A phenylalanine on a β-strand, with glutamates, lysines and an isoleucine nearby, is the landmark of this site on YigI, a medium/long-chain acyl-CoA thioesterase from Bacillales. The binder is a 120-residue nanobody.

Target sequence: MIDAKLLDVRKKFEDSPYFQFLGIEILSFEEGNVETKLQVKEDFMNTNGTLHGGVHASMIDFVMGMTIVSKTKIKCNTMNLNIHYIKPVLTGDIFAKGFIVHEGYKTIVVEGILYDKEGELIAKGSGTFKLMRGK

Starting nanobody: EVQLVESGGGLVQPGGSLRLSCAASGFTFNNYLMSWVRQAPGKGLEWIGRIWSEYVIVYNPSLKSLVTISRDNSKNTLYLQMNSLRAEDTATYYCATANLLLSLSGMEYWGQGTTVTVSS

A model of the two together, with the target as the first chain:
Amino acid sequence: MIDAKLLDVRKKFEDSPYFQFLGIEILSFEEGNVETKLQVKEDFMNTNGTLHGGVHASMIDFVMGMTIVSKTKIKCNTMNLNIHYIKPVLTGDIFAKGFIVHEGYKTIVVEGILYDKEGELIAKGSGTFKLMRGK
Amino acid sequence: EVQLVESGGGLVQPGGSLRLSCAASGFTFNNYLMSWVRQAPGKGLEWIGRIWSEYVIVYNPSLKSLVTISRDNSKNTLYLQMNSLRAEDTATYYCATANLLLSLSGMEYWGQGTTVTVSS
Repeated sequence: MIDAKLLDVRKKFEDSPYFQFLGIEILSFEEGNVETKLQVKEDFMNTNGTLHGGVHASMIDFVMGMTIVSKTKIKCNTMNLNIHYIKPVLTGDIFAKGFIVHEGYKTIVVEGILYDKEGELIAKGSGTFKLMRGK
Repeated sequence: EVQLVESGGGLVQPGGSLRLSCAASGFTFNNYLMSWVRQAPGKGLEWIGRIWSEYVIVYNPSLKSLVTISRDNSKNTLYLQMNSLRAEDTATYYCATANLLLSLSGMEYWGQGTTVTVSS
């Protein structure tokens, strides 16, 4: 049986203008299991010719939020986001996965990783999100 | 209580094919990097490949044409398809894993292995 709430949640993320601007593609969207891809564009480069760190942050924030809502079906807002940048990106596709670490009643602790097509770690993030219960 | 159980090994003729399985339990399978490793008699460990997801799979270049790794997250199962087997592919085959969140060269869990013998 198709989960209608899960499909609705996915569509809301895909319809987001910022999501579309970045060109994020959802590869997997199951309860608590979300994987995404982004094709690096020339317009995303910093002054040093590598992928702008804001793109890493955006991908990680999206995959974290998507992972939370895919499981809880409850809208959430980012409270904080911490990112460790490990390897610069010049070209190619990058991938993201999110992992719920602790699910509280009002808040969720979540982590995310970015990796390249060879499976090498690009960045790791952690964050806390607020659940918008009753909304 | 992470458990990894390999199966599907056995005796196979040269040129044959074999599919190995690794059943996983005791953890959230989707959150784990999965790997295949083999050890031929009297030799060290040889990495075969690793799979982040069905979209990101990395192989040992010397084995890339002989093997295919896949995973089925709905069945908590990792697979290794091997084709055109040769006598030098005789080995014990292990699946192994590490948590993607904690993979800072962290803890790995290993199965007990399944033995493949390629012999006429």

Every verdict on binding is a prediction drawn from a modelled interface, so structures and outcomes alike are computed rather than measured. Residues are numbered sequentially along each chain, not by an antibody scheme. Each trial alters the working design, the best one so far.

## Trial 1: Positions 50 and 100

The starting nanobody has no reliable placement on the target, so its contacts are unknown. If it carries Arg50→Lys in CDR2 and Leu100→Pro in CDR3, does binding get stronger?

Yes, it is predicted to, and both substitutions enter the working design. Lys50 rests on target Gly119 and forms a salt bridge with Glu120, while Pro100 lies against target Phe99. These footholds may settle the two loops, though this trial cannot divide the credit.

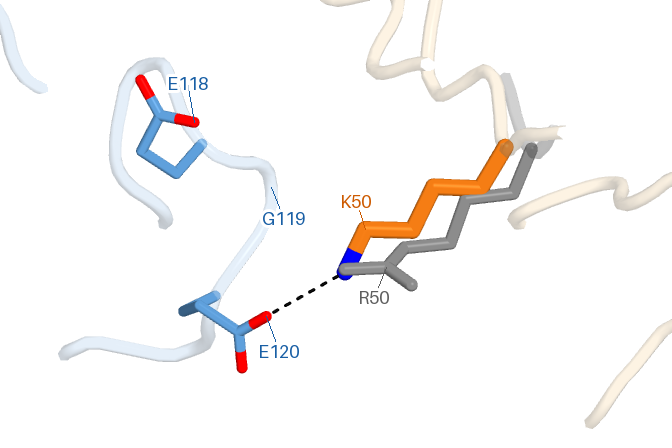
Arg50→Lys beside target Glu118, Gly119 and Glu120, with the old side chain gray, the new one orange and target residues blue. The close-ups each come from a single predicted structure, whose polar contacts are dashed; a bond that most other predictions lack is treated as absent in the text.

## Trial 2: Position 101

In CDR3, Leu101 touches target Phe99 and Glu111, and its backbone hydrogen-bonds to Lys124. Is the Leu101→Trp variant a stronger binder?

No, it is predicted to be about equivalent, and leucine stays. Tryptophan keeps the backbone bond and lies against target Glu111, Ile113 and Lys124, while binder Val56 reaches target Lys117. Losing the contact with Phe99 may offset these gains.

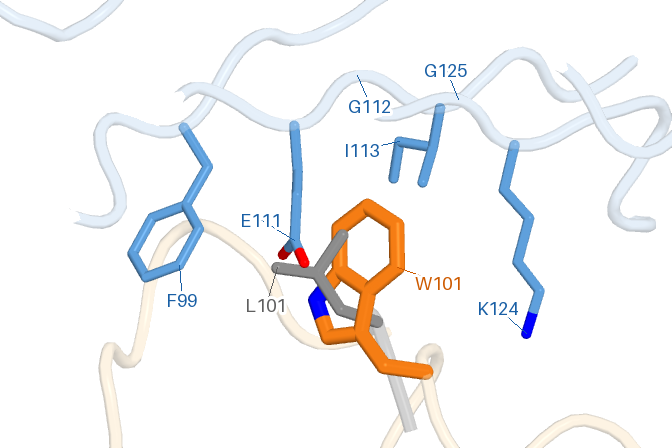
Leu101→Trp among target Phe99, Glu111, Ile113 and Lys124.

## Trial 3: Position 100

Binder Pro100 sits against target Phe99. Would you expect Pro100→Leu to loosen the nanobody's hold?

Yes, the modelled hold loosens, so proline stays. Leucine finds no lasting contact with the target. In this version of the binder, proline's rigid ring probably helps keep CDR3 against Phe99.

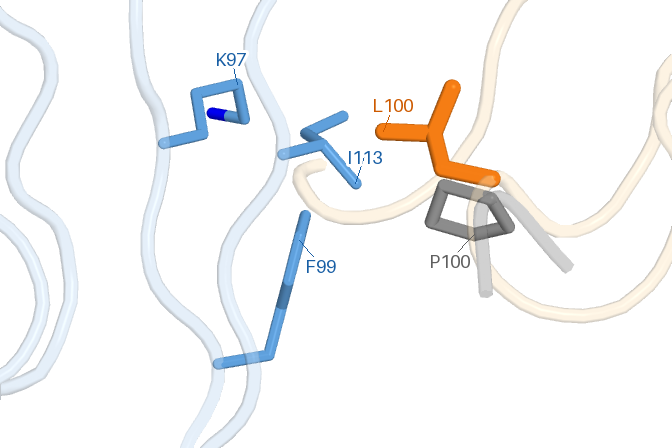
Pro100→Leu near target Lys97, Phe99 and Ile113.

## Trial 4: Positions 52 and 101

Trp52 in CDR2 touches target Ile113, Tyr115 and Gly119 and hydrogen-bonds to the Gly119 backbone. Binder Leu101 touches target Phe99 and Glu111. What is the net effect of Trp52→Leu with Leu101→Trp?

A net gain in predicted binding, and both are kept. Leu52 makes no stable contact, but Trp101 covers target Glu111, Gly112, Ile113 and Lys124. Binder Leu104 reaches target Tyr115, binder Lys50 trades its salt bridge for a bond to the Gly119 backbone, and binder Asn30 loses its backbone bond to target Lys97.

Since Trp101 alone makes little difference, the change at 52 matters here. Perhaps two tryptophans crowd each other around Ile113.

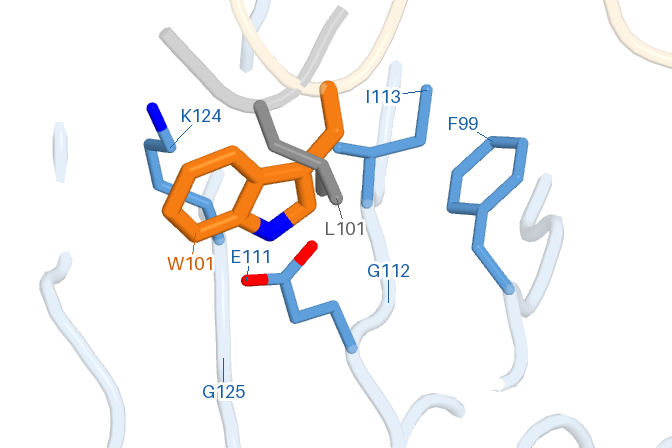
Leu101→Trp beside target Phe99, Glu111, Gly112, Ile113 and Lys124.

## Trial 5: Positions 53 and 58

In CDR2, Ser53 hydrogen-bonds to target Glu35, and Val58 leans on target Glu118. Do Ser53→Asn and Val58→Tyr push affinity up or down?

Far down, by prediction, and the pair is dropped. The nanobody no longer has a dependable placement. Both side chains grow, so crowding is plausible, but either could be responsible.

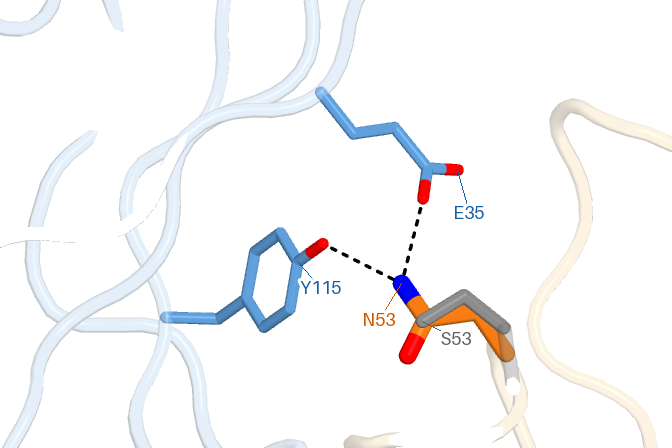
Ser53→Asn near target Glu35 and Tyr115.

## Trial 6: Positions 53 and 101

Binder Ser53 bonds to target Glu35, while binder Trp101 spans target Glu111 to Ile113 and Lys124. How does binding shift with Ser53→His and Trp101→Lys?

It is expected to weaken greatly, and neither is kept. No trustworthy pose emerges. Histidine may be too large for serine's place, and lysine lacks tryptophan's broad ring, but their effects cannot be separated.

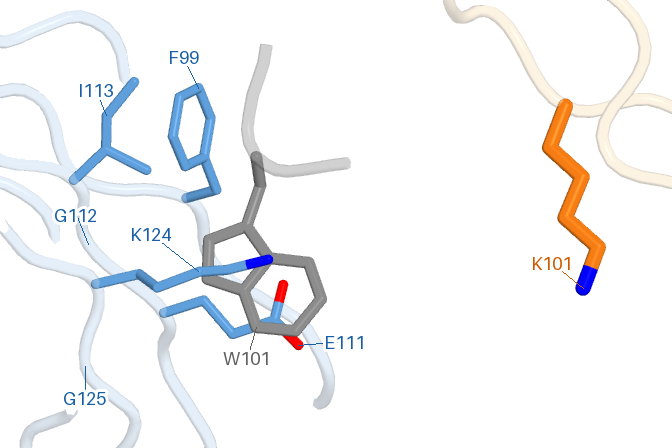
Trp101→Lys, laid onto the earlier design's pose, among target Phe99, Glu111, Ile113 and Lys124.

## Trial 7: Positions 30 and 50

Asn30 in CDR1 only grazes target Glu30, Asn33 and Lys97, while binder Lys50 bonds to the backbone of target Gly119. If the binder carries Asn30→Ser and Lys50→Arg, does binding get stronger?

No, predicted binding stays about the same, and the working design stands. Ser30 touches Asn33 and makes a backbone bond to Lys97, whereas Arg50 merely brushes target Glu118 to Glu120. A gain in one loop may cancel a loss in the other.

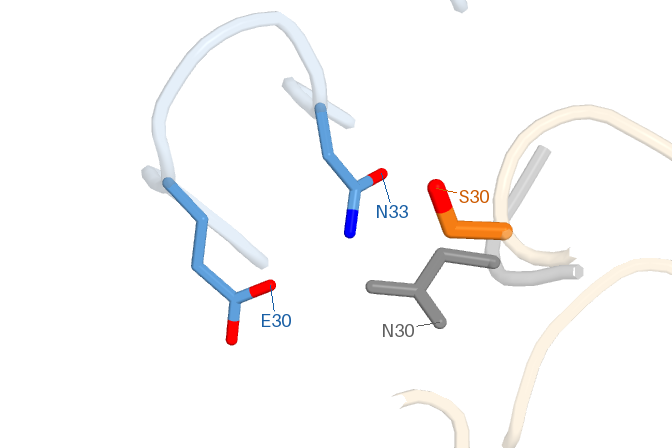
Asn30→Ser beside target Glu30 and Asn33.

## Trial 8: Positions 55 and 56

In CDR2, Tyr55 lies against target Leu27 and bonds to its backbone, while Val56 touches target Phe95 and Tyr115. Is the variant with Tyr55→His and Val56→Gly a stronger binder?

No, it is predicted to be far weaker and is set aside. Its placement becomes uncertain. Glycine removes a nonpolar side chain and adds flexibility, and histidine offers a smaller, more polar ring, so either could undermine this patch.

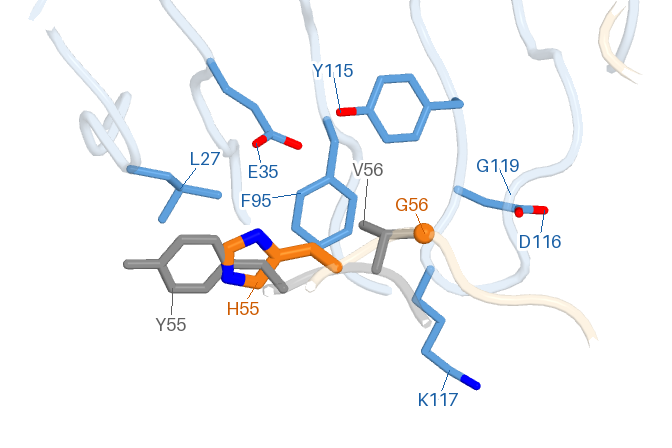
Tyr55→His and Val56→Gly near target Leu27, Phe95 and Tyr115.

## Trial 9: Positions 56 and 101

Binder Val56 meets target Phe95 and Tyr115, and binder Trp101 covers the strands around target Ile113. Would you expect Val56→Tyr and Trp101→Arg to loosen the hold?

Yes, the computed hold loosens, and neither is adopted. Tyr56 keeps Tyr115 and bonds to the backbone of target Gly119, but leaves Phe95. Arg101 touches the target's Phe99 and Val101 and forms a salt bridge with Glu111, but leaves Ile113. Binder Lys50 and Val58 also lose their contacts. The new polar links apparently fail to repay these losses.

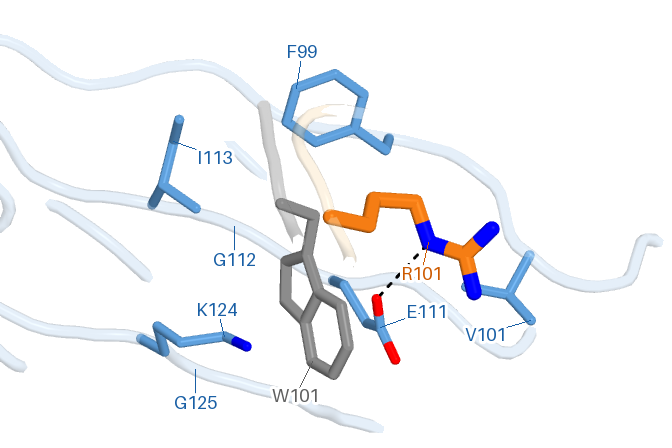
Trp101→Arg among target Phe99, Val101, Glu111 and Ile113.

## Trial 10: Position 101

Binder Trp101 touches target Glu111, Gly112, Ile113 and Lys124. What is the net effect of Trp101→Phe?

A net gain in modelled binding, and Phe101 joins the working design. It retains all those contacts and the backbone bond to Lys124, and adds target Phe99. The single ring seems to fit where it can combine leucine's contacts with tryptophan's.

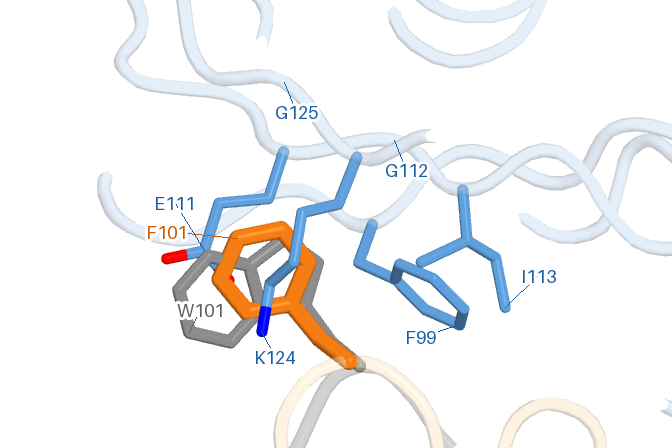
Trp101→Phe among target Phe99, Glu111, Gly112, Ile113 and Lys124.

## Trial 11: Positions 31 and 53

Asn31 in CDR1 rests on target Phe99, and binder Ser53 bonds to target Glu35. Do Asn31→Asp and Ser53→Asp push affinity up or down?

Predicted affinity goes sharply down, and both are discarded. The variant finds no convincing placement. Two new negative charges, one near Glu35, probably suit this surface poorly, though the share of each is unknown.

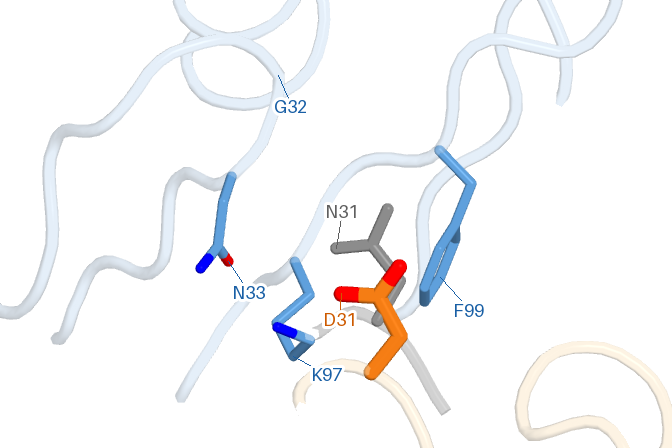
Asn31→Asp near target Asn33, Lys97 and Phe99.

## Trial 12: Position 101

Binder Phe101 lies across target Phe99, Glu111 to Ile113, and Lys124. How does binding shift with Phe101→Glu?

It is predicted to weaken greatly, so phenylalanine stays. Glu101 retains only the backbone bond to Lys124. Binder Pro100 leaves Phe99, binder Tyr55 loses a backbone bond to target Lys117, and binder Lys50 swaps its bond to target Gly119 for a salt bridge with Glu120. A carboxylate likely cannot replace the ring's packing and may be repelled by Glu111.

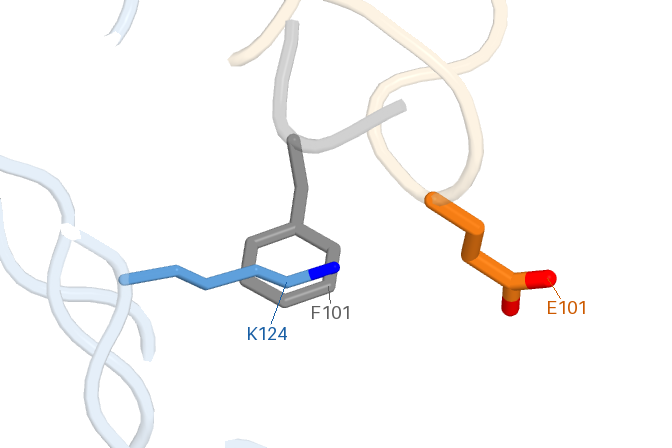
Phe101→Glu beside target Lys124, with the old binder laid onto the new pose.

## Trial 13: Position 55

Binder Tyr55 touches target Leu27, bonds to that residue's backbone, and uses its own backbone to bond to target Lys117. If the binder carries Tyr55→Phe, does binding get stronger?

No, computed binding stays about the same, and tyrosine remains. Phe55 still rests on Leu27 but makes neither hydrogen bond, which suggests that the ring matters more than the hydroxyl.

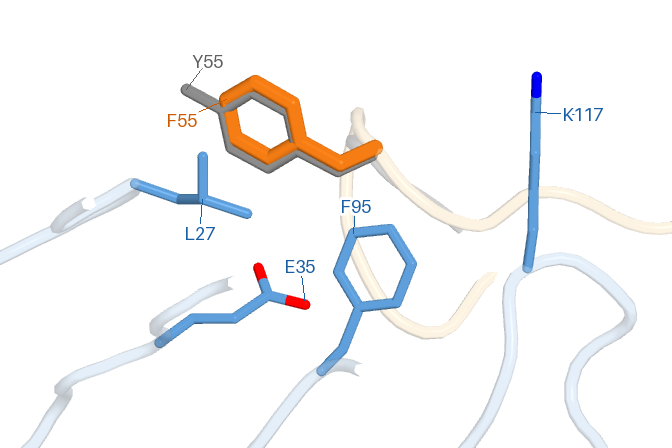
Tyr55→Phe near target Leu27, Glu35, Phe95 and Lys117.

## Trial 14: Position 101

The ring of binder Phe101 reaches from target Phe99 across to Lys124. Is the Phe101→Val variant a stronger binder?

No, it is modelled as weaker and is not kept. Valine holds on to Phe99, Glu111 and the backbone bond, but no longer lies against target Gly112, Ile113 or Lys124. Nonpolar character seems insufficient without the reach to cover the patch.

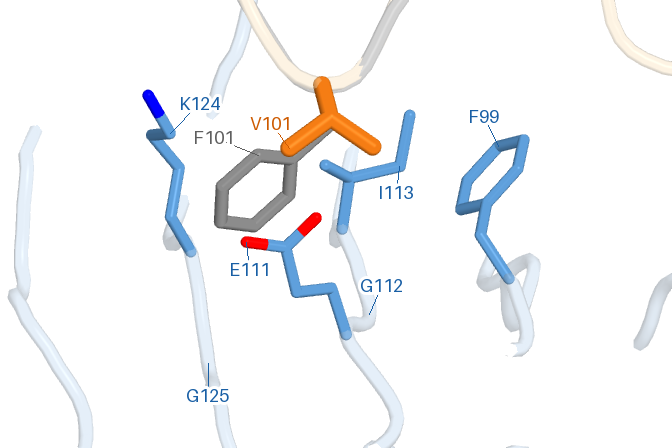
Phe101→Val among target Phe99, Glu111, Ile113 and Lys124.

## Trial 15: Position 53

The hydroxyl of binder Ser53 bonds to target Glu35. Would you expect Ser53→Arg to loosen the hold?

Yes, the predicted hold loosens drastically, and serine stays. Arginine could in principle pair with glutamate, yet the binder loses any reliable placement. There is probably too little room for so long a side chain.

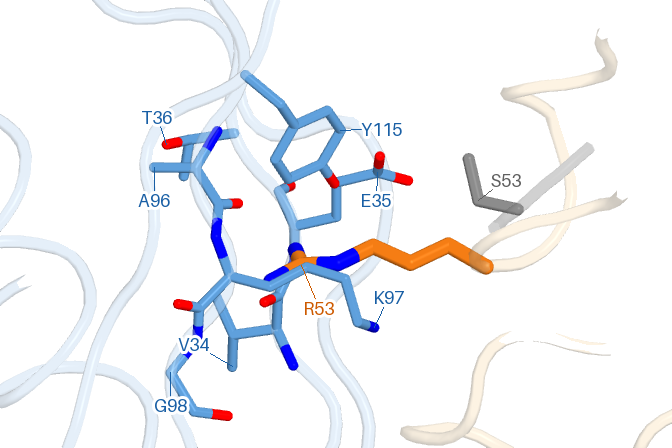
Ser53→Arg, laid onto the earlier design's pose, near target Glu35, Lys97 and Tyr115.

## Trial 16: Position 100

Binder Pro100 touches target Phe99. What is the net effect of Pro100→Leu on the present working design?

A net gain in predicted binding, and leucine is adopted. It lies against target Lys97 and Phe99, while binder Asn30 regains its backbone bond to Lys97 and binder Leu52 touches target Gly119.

The same substitution loses in trial 3, where the binder has Trp52 and Leu101. With Leu52 and Phe101, CDR3 probably sits so that leucine can reach the target.

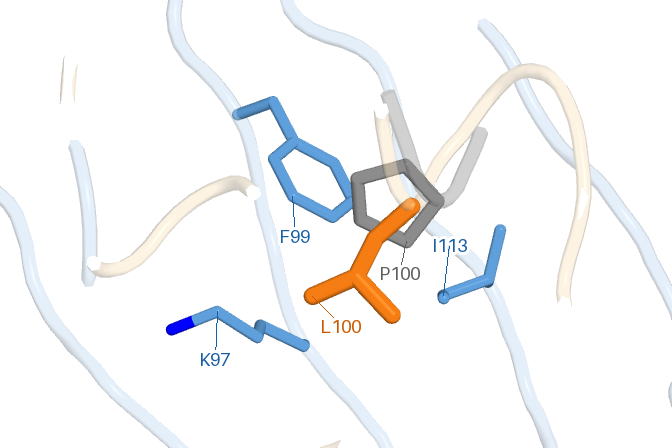
Pro100→Leu beside target Lys97, Phe99 and Ile113.

## Trial 17: Position 53

Binder Ser53 still bonds to target Glu35. Does Ser53→Asp alone push affinity up or down?

Far down, in the prediction, so serine remains. Asp53 hydrogen-bonds to target Tyr115 but presses its negative charge against Glu35. Repulsion in place of a favorable bond is the likely cost, and it may also contribute in trial 11.

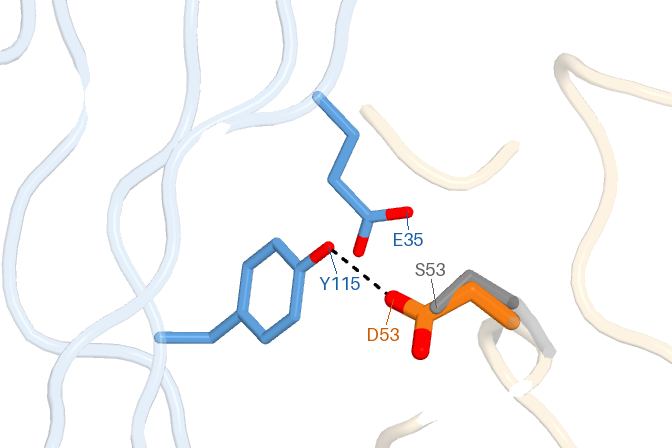
Ser53→Asp beside target Glu35 and Tyr115.

## What this target wants

The best design overall comes from trial 16. It differs from the start by Arg50→Lys, Trp52→Leu and Leu101→Phe, and is predicted to bind far better, with a confidently modelled interface.

Final nanobody: EVQLVESGGGLVQPGGSLRLSCAASGFTFNNYLMSWVRQAPGKGLEWIGKILSEYVIVYNPSLKSLVTISRDNSKNTLYLQMNSLRAEDTATYYCATANLFLSLSGMEYWGQGTTVTVSS

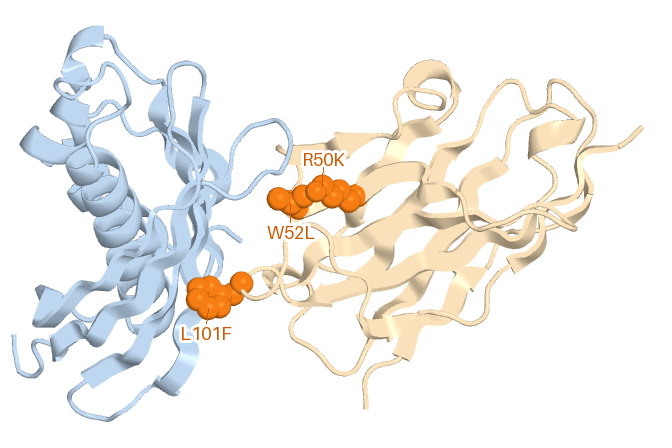
The whole final complex, with the target pale blue, the binder pale orange and the side chains that differ from the start as orange spheres.

In CDR3, the predictions favor phenylalanine at 101, covering target Phe99, Glu111 to Ile113, and Lys124. Leucine is preferred at 100 once Leu52 and Phe101 are present, and binder Leu104 adds contact with target Tyr115, Glu120 and Leu121. From CDR1, Asn30 and Asn31 meet target Asn33, Lys97 and Phe99.

In CDR2, they favor a small, neutral serine at 53 facing target Glu35, and tyrosine or phenylalanine at 55 against target Leu27. Lysine at 50, leucine at 52 and valines at 56 and 58 complete the interface, though these positions are tested only in paired substitutions.

The predictions argue against aspartate or arginine at 53, a short or acidic side chain at 101, and shrinking 55 and 56 together. Overall, they favor well-fitted nonpolar contact over added charge.